The target is dehydratase GME11372 from Pestalotiopsis microspora.

Target sequence: MSSQPAADDVIGCLAAVYDWAESFDTKDWDRLRTVLAPTMRIDYTQVMGKIWESMPADDFIPLASDPKFLGNPLLKTQHFIGASKWEKTSDDEITGRHQVRVAHQRYADSGMKEVAKKGHAHGGATTWFKRVDGVWKFAGLCPDIRWSEYNYDEMFGEN

Starting nanobody, numbered sequentially rather than by an antibody scheme: EVQLLESGGGLVQPGGSLRLSCAASGFTFRNAAMSWVRQAPGKGPEWVSGISGRAGITYYADSVQGRFTISRDNSKNTLYLQMNSLRAEDTAVYYCARINPDATSPYYSIDEIDSRGQGTLVTVSS

A model of the two together, with the target as the first chain:
């Protein structure tokens, strides 16, 4: 039964999605582990061509932190999460829907001075949250990339 | 409708190289996870290599690791397989394949394919 969540629930989910985005942007994978629910729904149809309905957090972290993906030390990102709507789908489950922009910049080498490529994704995302021991944890996402600019399709993988 | 058209097969000597191409249409190529599968004469199909969608993460069967390189060019809707140091046991029909997005494993396998092409024959012989 869905409903509008209480303000404190929204504050908890906002904190979780902030920590998720900051973990990616600062490559702080230990921080990421602390914000994740034990199992997650990962809809990476638009990113990896796959959907995982119940992925353990311990499998998600190596996926996200892969050097060919967000773990590339030459890649800087900013996951900017804008206006959001929230729906409480059960006592312990909330769904978020967001405006999202993600900036990407890849440098030519470890000196981090010469920009090799840049590319940005624009659109939205659906996010899922679970309450675990009284704390709202990040429990999954579905990016909805509506358009991109510059070299977005070339930001990941080996270069 | 999904169409996958392989090319680049042929006869090559052991130790040689070939580059396979696969032209894709009928779906949003850049989002799709893609794979190469091969089938030797009289044998069952064997998964060779996979590449995730936009993330471009690559995976290889142990039998080809270090010798084969999968890649993609999303601007041309084309999948590639660079095959180096070819051996007689690499002789097979090679198929370009799209991975079913509903797969439950973080790794790609033959059981996750939902579409494939007609194949291109690679023969490694003296």
């Amino acid at each position: 039964m869905s409903s509008q969540p209480a303000a404190d629930d929204v504050i908890g989910c906002l904190a979780a999605v902030y920590d998720w985005a900051e973990s990616f942007d600062t490559k702080d994978w230990d921080r990421l582990r602390t914000v994740l629910a034990p199992t997650m729904r990962i809809d990476y149809t638009q990113v990896m061509g796959k959907i995982w309905e119940s992925m353990p957090a311990d499998d998600f972290i190596p996926l996200a932190s892969d050097p060919k993906f967000l773990g590339n030390p030459l890649l800087k990102t900013q996951h900017f999460i804008g206006a959001s709507k929230w729906e409480k789908t059960s006592d312990d489950e909330i769904t978020g829907r967001h405006q999202v922009r993600v900036a990407h910049q890849r440098y030519a080498d470890s000196g981090m001075k010469e920009v090799a490529k840049k590319g940005h994704a624009h659109g939205g995302a659906t996010t899922w949250f679970k309450r675990v021991d009284g704390v709202w944890k990040f429990a999954g996402l579905c990016p909805d990339i509506r358009w991109s600019e510059y070299n977005y399709d070339e930001m990941f993988g080996e270069n | 409708e999904v169409q996958l058209l392989e090319s680049g097969g042929g006869l090559v000597q052991p130790g040689g190289s070939l580059r396979l191409s696969c032209a894709a249409s009928g779906f949003t190529f850049r989002n799709a996870a893609m794979s190469w599968v091969r089938q030797a004469p009289g044998k069952g199909p064997e998964w060779v290599s996979g590449i995730s969608g936009r993330a471009g993460i690559t995976y290889y069967a142990d039998s080809v690791q270090g010798r084969f390189t999968i890649s993609r060019d999303n601007s041309k809707n084309t999948l590639y397989l660079q095959m180096n140091s070819l051996r007689a046991e690499d002789t097979a029909v090679y198929y370009c394949a799209r991975i079913n997005p509903d797969a439950t494993s973080p790794y790609y396998s033959i059981d996750e394919i939902d579409s494939r092409g007609q194949g291109t024959l690679v023969t490694v012989s003296s």

Every structure and outcome here comes from computational prediction, not from measurement.

## Candidate 1: three mutations across two loops

The first candidate changed T to K at position 58 in CDR2, plus N to S at position 100 and A to G at position 103 in CDR3. Its predicted affinity exceeded that of the starting design, so it became the parent for further mutations.

S100 gained a backbone-mediated hydrogen bond with target K50, and G103 formed a backbone-to-backbone bond with target I51, which alanine had only grazed. Glycine's flexibility may have helped the loop meet that strand. Position 58 still bonded to target K68. No single mutation can take the credit.

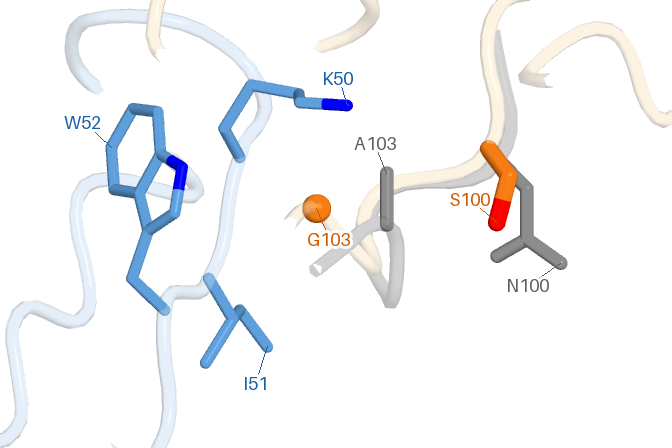
A to G at position 103 and N to S at position 100, with old side chains gray, new ones orange, and target K50, I51 and W52 blue. Here and below, any dashes link polar atoms that lie close in one sampled model; a bond that most other predictions lack is treated as absent in the text.

## Candidate 2: leucine at 99

I'd call I to L at position 99 a predicted loser for binding, and the parent stayed. This CDR3 isoleucine had brushed target K50, while leucine found no steady partner. Binder P101 and P106 gained packing, but Y108 lost its contacts with target M48 and K50. Moving the side chain's branch point may have rearranged the loop.

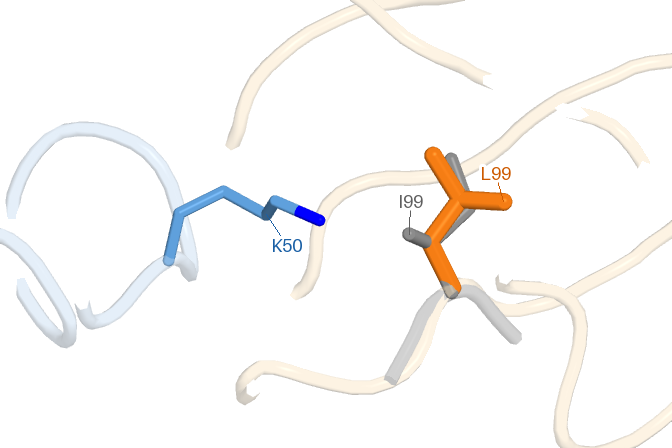
I to L at position 99, shown with target K50.

## Candidate 3: aspartate at 57

With I to D at position 57, predicted affinity fell steeply, and the mutation was dropped. The CDR2 isoleucine had rested against target K68 and F69. The mutant could not be placed reliably on the target, so there were no new contacts to read. A short, charged side chain is plausibly a poor partner for an aromatic ring and lysine's hydrocarbon stem.

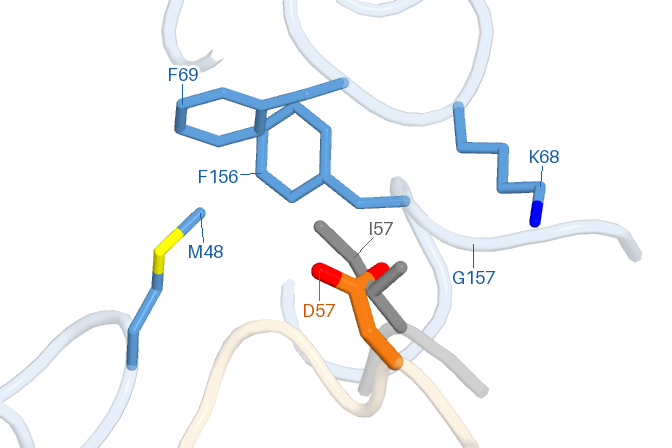
I to D at position 57, with target residues including M48, K68 and F69.

## Candidate 4: glutamine at 57

The predicted affinity conferred by I to Q at position 57 probably trailed that of the parent, which was kept. Glutamine still lay against target K68 and F69. Other CDR2 contacts shifted, and CDR3 lost hydrogen bonds to target M48 and K50. Together with aspartate, this suggests that the patch prefers a hydrophobic partner.

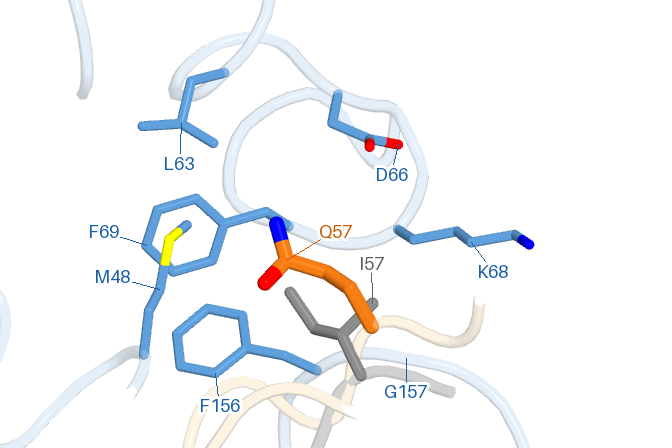
I to Q at position 57, with target residues including K68, F69 and F156.

## Candidate 5: leucine at 101

I'd call P to L at position 101 a winner for predicted binding, and it became the new parent. This CDR3 proline had offered only a backbone hydrogen bond with target I51. Leucine kept the bond and also packed against target T45, G49, K50 and I51, while binder I99 settled onto K50. The likely benefit was a longer nonpolar side chain covering more of the strand.

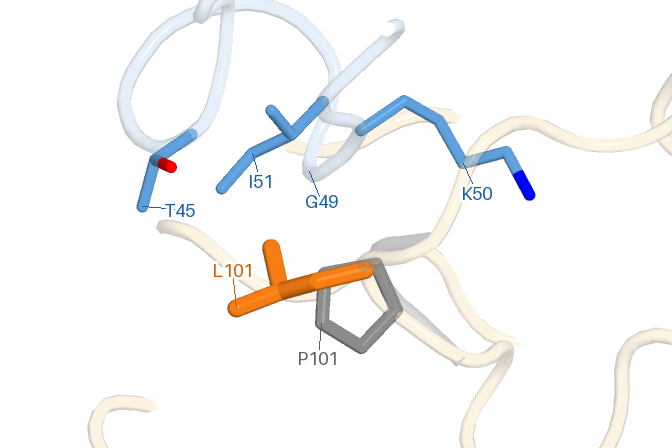
P to L at position 101, beside target T45, G49, K50 and I51.

## Candidate 6: three mutations in CDR3

This candidate combined L to A at position 101 with Y to F at positions 107 and 108. Modelled affinity slipped, and none was kept. Alanine retained the backbone bond with target I51 but gave up all of leucine's packing. F107 newly touched target K50, while position 108 stayed without a steady partner. The shorter side chain at 101 is my suspect, though it was not tested alone.

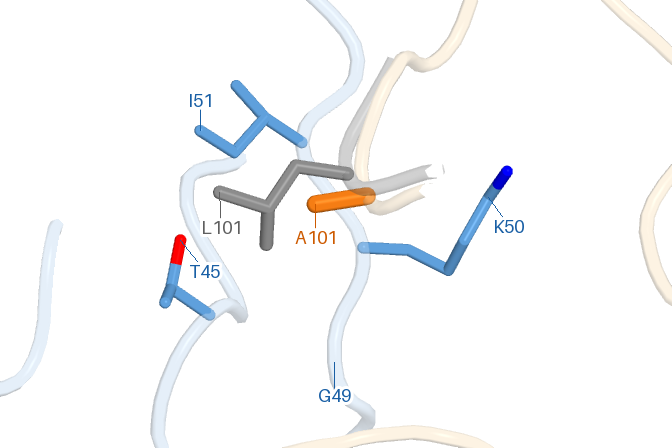
L to A at position 101, beside target T45, G49, K50 and I51.

## Candidate 7: alanine at 52

The computed affinity with S to A at position 52 roughly equalled the parent's, so serine stayed. Both versions of this CDR2 residue packed against target M48, with a few contacts traded elsewhere. Serine's hydroxyl apparently added little beside the nonpolar methionine.

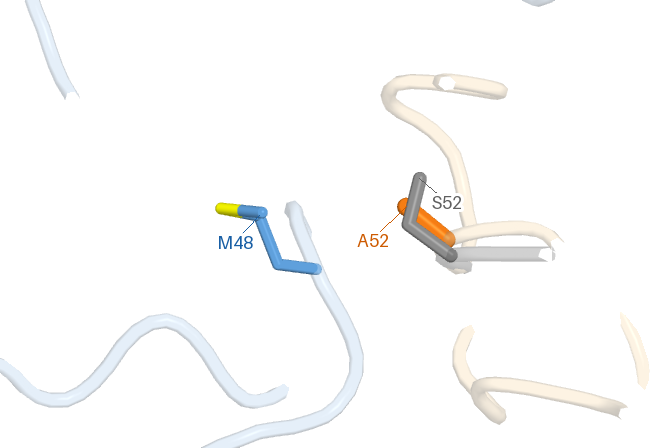
S to A at position 52, next to target M48.

## Candidate 8: one mutation in each CDR

Next came N to E at position 31, A to S at position 55 and L to A at position 101. I'd call the set a predicted loser, and it was discarded.

N31 had packed against target Q46 and made a backbone bond with G49, whereas glutamate only skimmed that area. S55 added a hydrogen bond to the backbone of target V47, and A101 again lacked leucine's packing. The losses at 31, 101 or both could have outweighed the new bond.

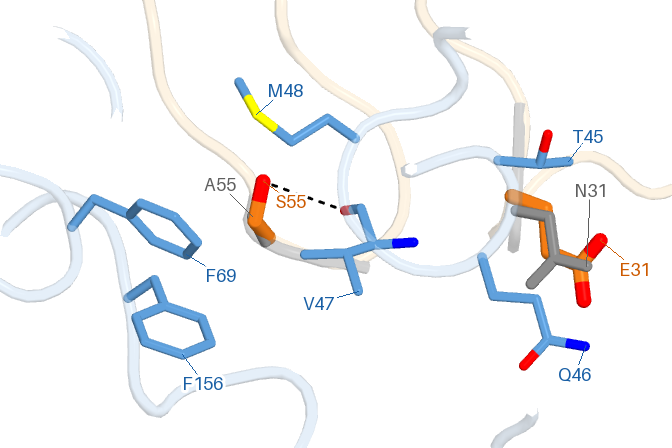
A to S at position 55 and N to E at position 31, with target residues including Q46, V47 and F156.

## Candidate 9: position 99 revisited

When I to L at position 99 was made in the parent carrying L101, predicted affinity was about preserved, and isoleucine stayed. Packing against target K50 faded to a light touch, and CDR2 contacts shifted both ways. The same mutation had hurt earlier, so its cost seems to depend on the surrounding loop.

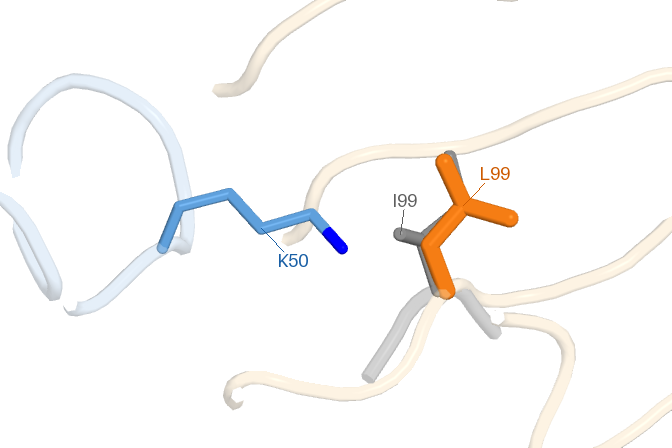
I to L at position 99, near target K50.

## Candidate 10: arginine at 55

The modelled affinity conferred by A to R at position 55 trailed the parent's, and alanine was retained. Arginine kept this CDR2 site's contacts with target V47 and F156, reached F69 and Y152, and hydrogen-bonded to H104. However, binder S52, R54 and I99 each lost some packing. Fitting a long, charged group among mostly hydrophobic residues may have cost more than the added contacts returned.

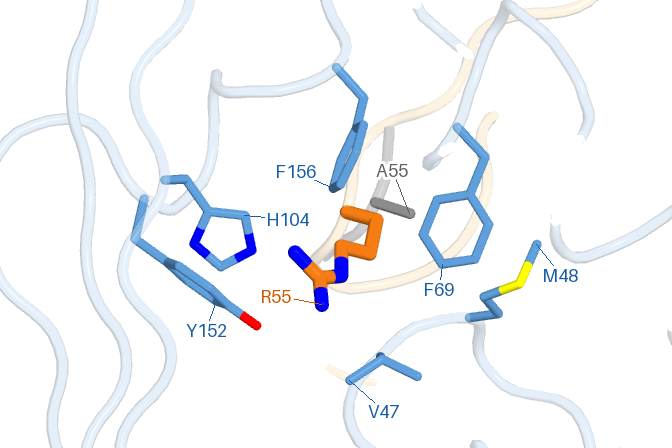
A to R at position 55, with target residues including V47, F69, H104, Y152 and F156.

## Candidate 11: valine at 54

I'd call R to V at position 54 a slight loser for predicted binding, and it was not adopted. Valine still met target Q46 and Y152, but lost arginine's packing on I145 and its backbone bond with V47. Binder N31 also lost its contacts. Arginine's long reach from CDR2 may help seat the neighboring loop too.

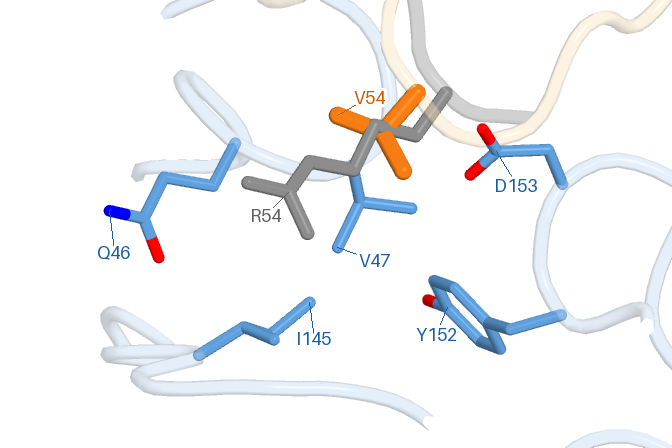
R to V at position 54, among target Q46, V47, I145, Y152 and D153.

## Candidate 12: glutamine at 107

With Y to Q at position 107, computed affinity held about level, and the parent was unchanged. Neither side chain had a steady target contact, which fits a tolerant spot in CDR3. Some contacts moved elsewhere, including the loss of two with target M48, to little net effect.

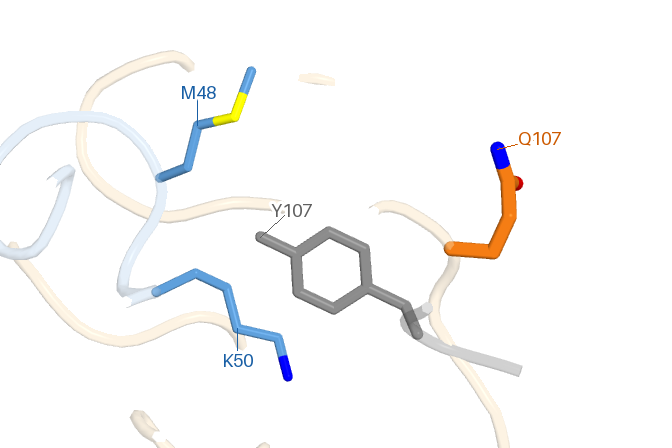
Y to Q at position 107, shown with target M48 and K50.

## Candidate 13: valine at 101

The predicted affinity with L to V at position 101 roughly matched the parent's, so leucine remained. Valine no longer packed on target T45 or G49, but it still covered K50 and I51 and kept the backbone bond. Proline and alanine had both lacked that packing on K50 and I51, which suggests it is the part that matters.

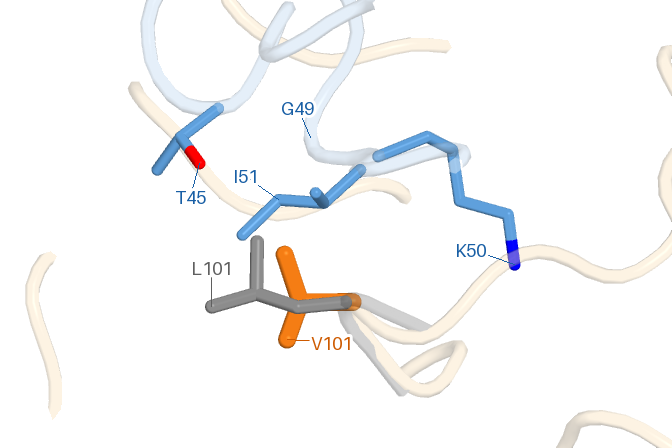
L to V at position 101, beside target T45, G49, K50 and I51.

## Candidate 14: valine at 110

I'd call I to V at position 110 a predicted winner, and this candidate took over as parent. Neither residue at this CDR3 site made steady contact with the target. Framework N74 gained a hydrogen bond to target D153, but that bond had also appeared in candidates that did not improve. The contacts don't explain this gain.

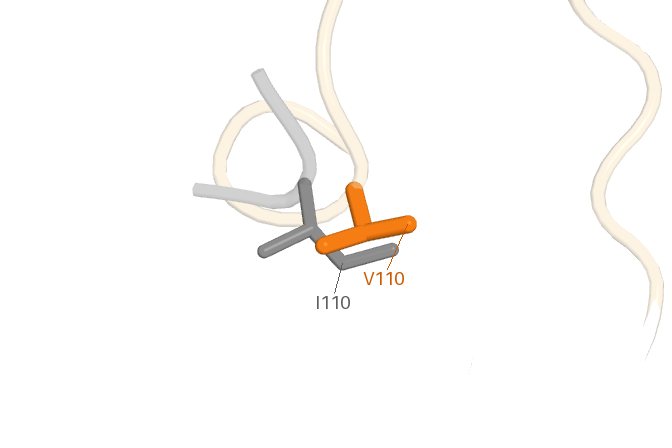
I to V at position 110, with no target residue close enough to draw.

## Candidate 15: glutamate at 103

With G to E at position 103, expected affinity dropped, so glycine stayed. Glutamate leaned on target K50 and made a backbone-mediated bond with W52, but the backbone pairing with I51 disappeared. An acid near a lysine looks attractive, yet here the larger side chain may have pushed CDR3 out of line with the strand.

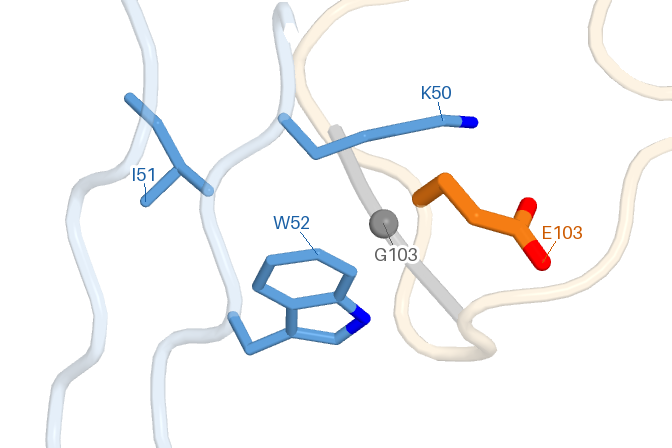
G to E at position 103, alongside target K50, I51 and W52.

## Candidate 16: isoleucine at 55

The modelled affinity conferred by A to I at position 55 about equalled that of the parent, which was kept. Isoleucine preserved alanine's contacts with target V47 and F156 and added M48 and F69, while binder S52 and R54 each lost some packing. This site seems to accept nonpolar bulk better than it did arginine, without rewarding it.

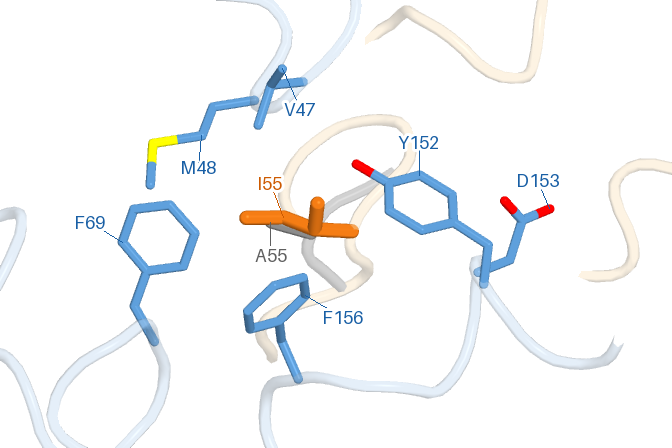
A to I at position 55, with target residues including V47, M48, F69 and F156.

## Candidate 17: position 52 revisited

In the parent carrying V110, I'd call S to A at position 52 neutral for predicted binding, and it was not carried forward. Alanine again kept the packing against target M48. Salt bridges appeared from binder R30 and K58 to target D153 and E158, respectively, while binder A55 lost touch with target F156. Surface charge pairs compete with water, which may have limited their value.

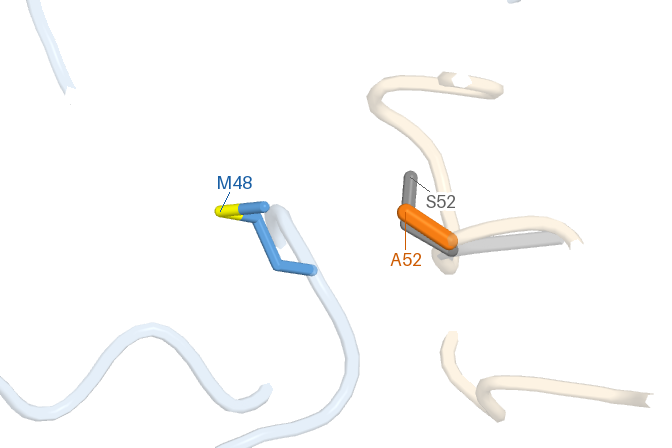
S to A at position 52, shown with target M48.

## Candidate 18: serine at 53 and two reversions

This candidate combined G to S at position 53, K to T at position 58 and G to A at position 103. Predicted affinity was essentially preserved, and the parent stood.

S53 kept glycine's backbone bond with target M48 and added bonds to the backbone of T45, V47, M48 and G49. T58 still bonded to target K68, while A103 traded the bond with target I51 for packing on K50. Gains at 53 may have offset a loss at 103, or all three mutations may have mattered little.

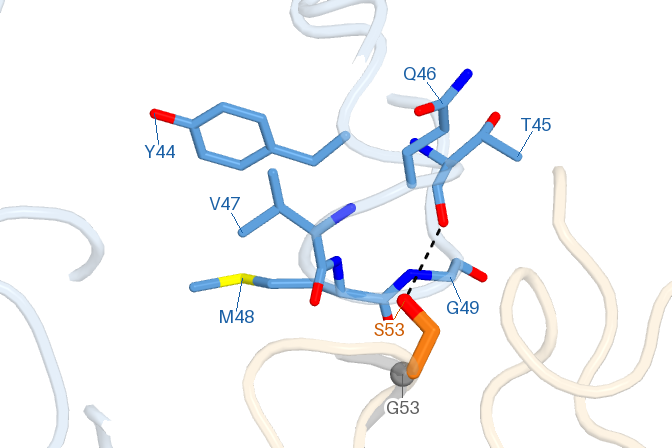
G to S at position 53, with target residues Y44 through G49.

## What this target wants

The best design was candidate 14, whose predicted binding was far better than the starting nanobody's. It carried T to K at position 58, N to S at position 100, P to L at position 101, A to G at position 103 and I to V at position 110.

Final sequence: EVQLLESGGGLVQPGGSLRLSCAASGFTFRNAAMSWVRQAPGKGPEWVSGISGRAGIKYYADSVQGRFTISRDNSKNTLYLQMNSLRAEDTAVYYCARISLDGTSPYYSVDEIDSRGQGTLVTVSS

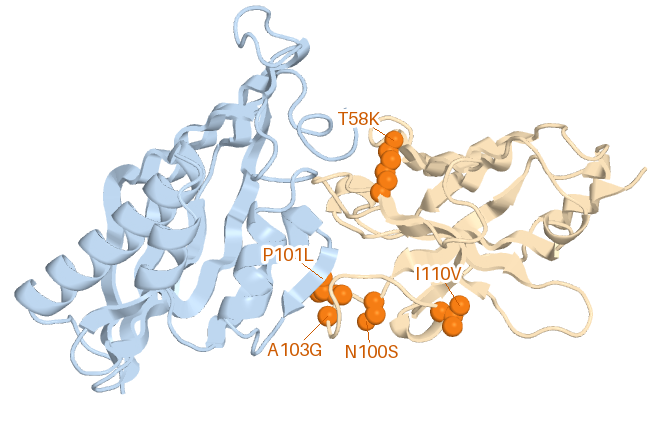
The final complex, with the target pale blue, the binder pale orange and side chains that differ from the start as orange spheres.

The predictions favor a binder that pairs its backbone with the target's V47 to I51 stretch, through N31, G53, R54, A55, L101 and G103. Around those bonds, they favor branched hydrophobic side chains: isoleucine at 57 against target K68 and F69, and leucine or valine at 101 against target K50 and I51. Binder E112 supplied a salt bridge to K50, though it was never varied.

Arginine was slightly preferred to valine at 54, serine or alanine suited 52, and alanine or isoleucine suited 55. Position 103 appears best kept small, and valine at 110 helped without a steady contact. The predictions argue against aspartate and probably glutamine at 57, arginine at 55, glutamate at 103, and giving up the packing at 101.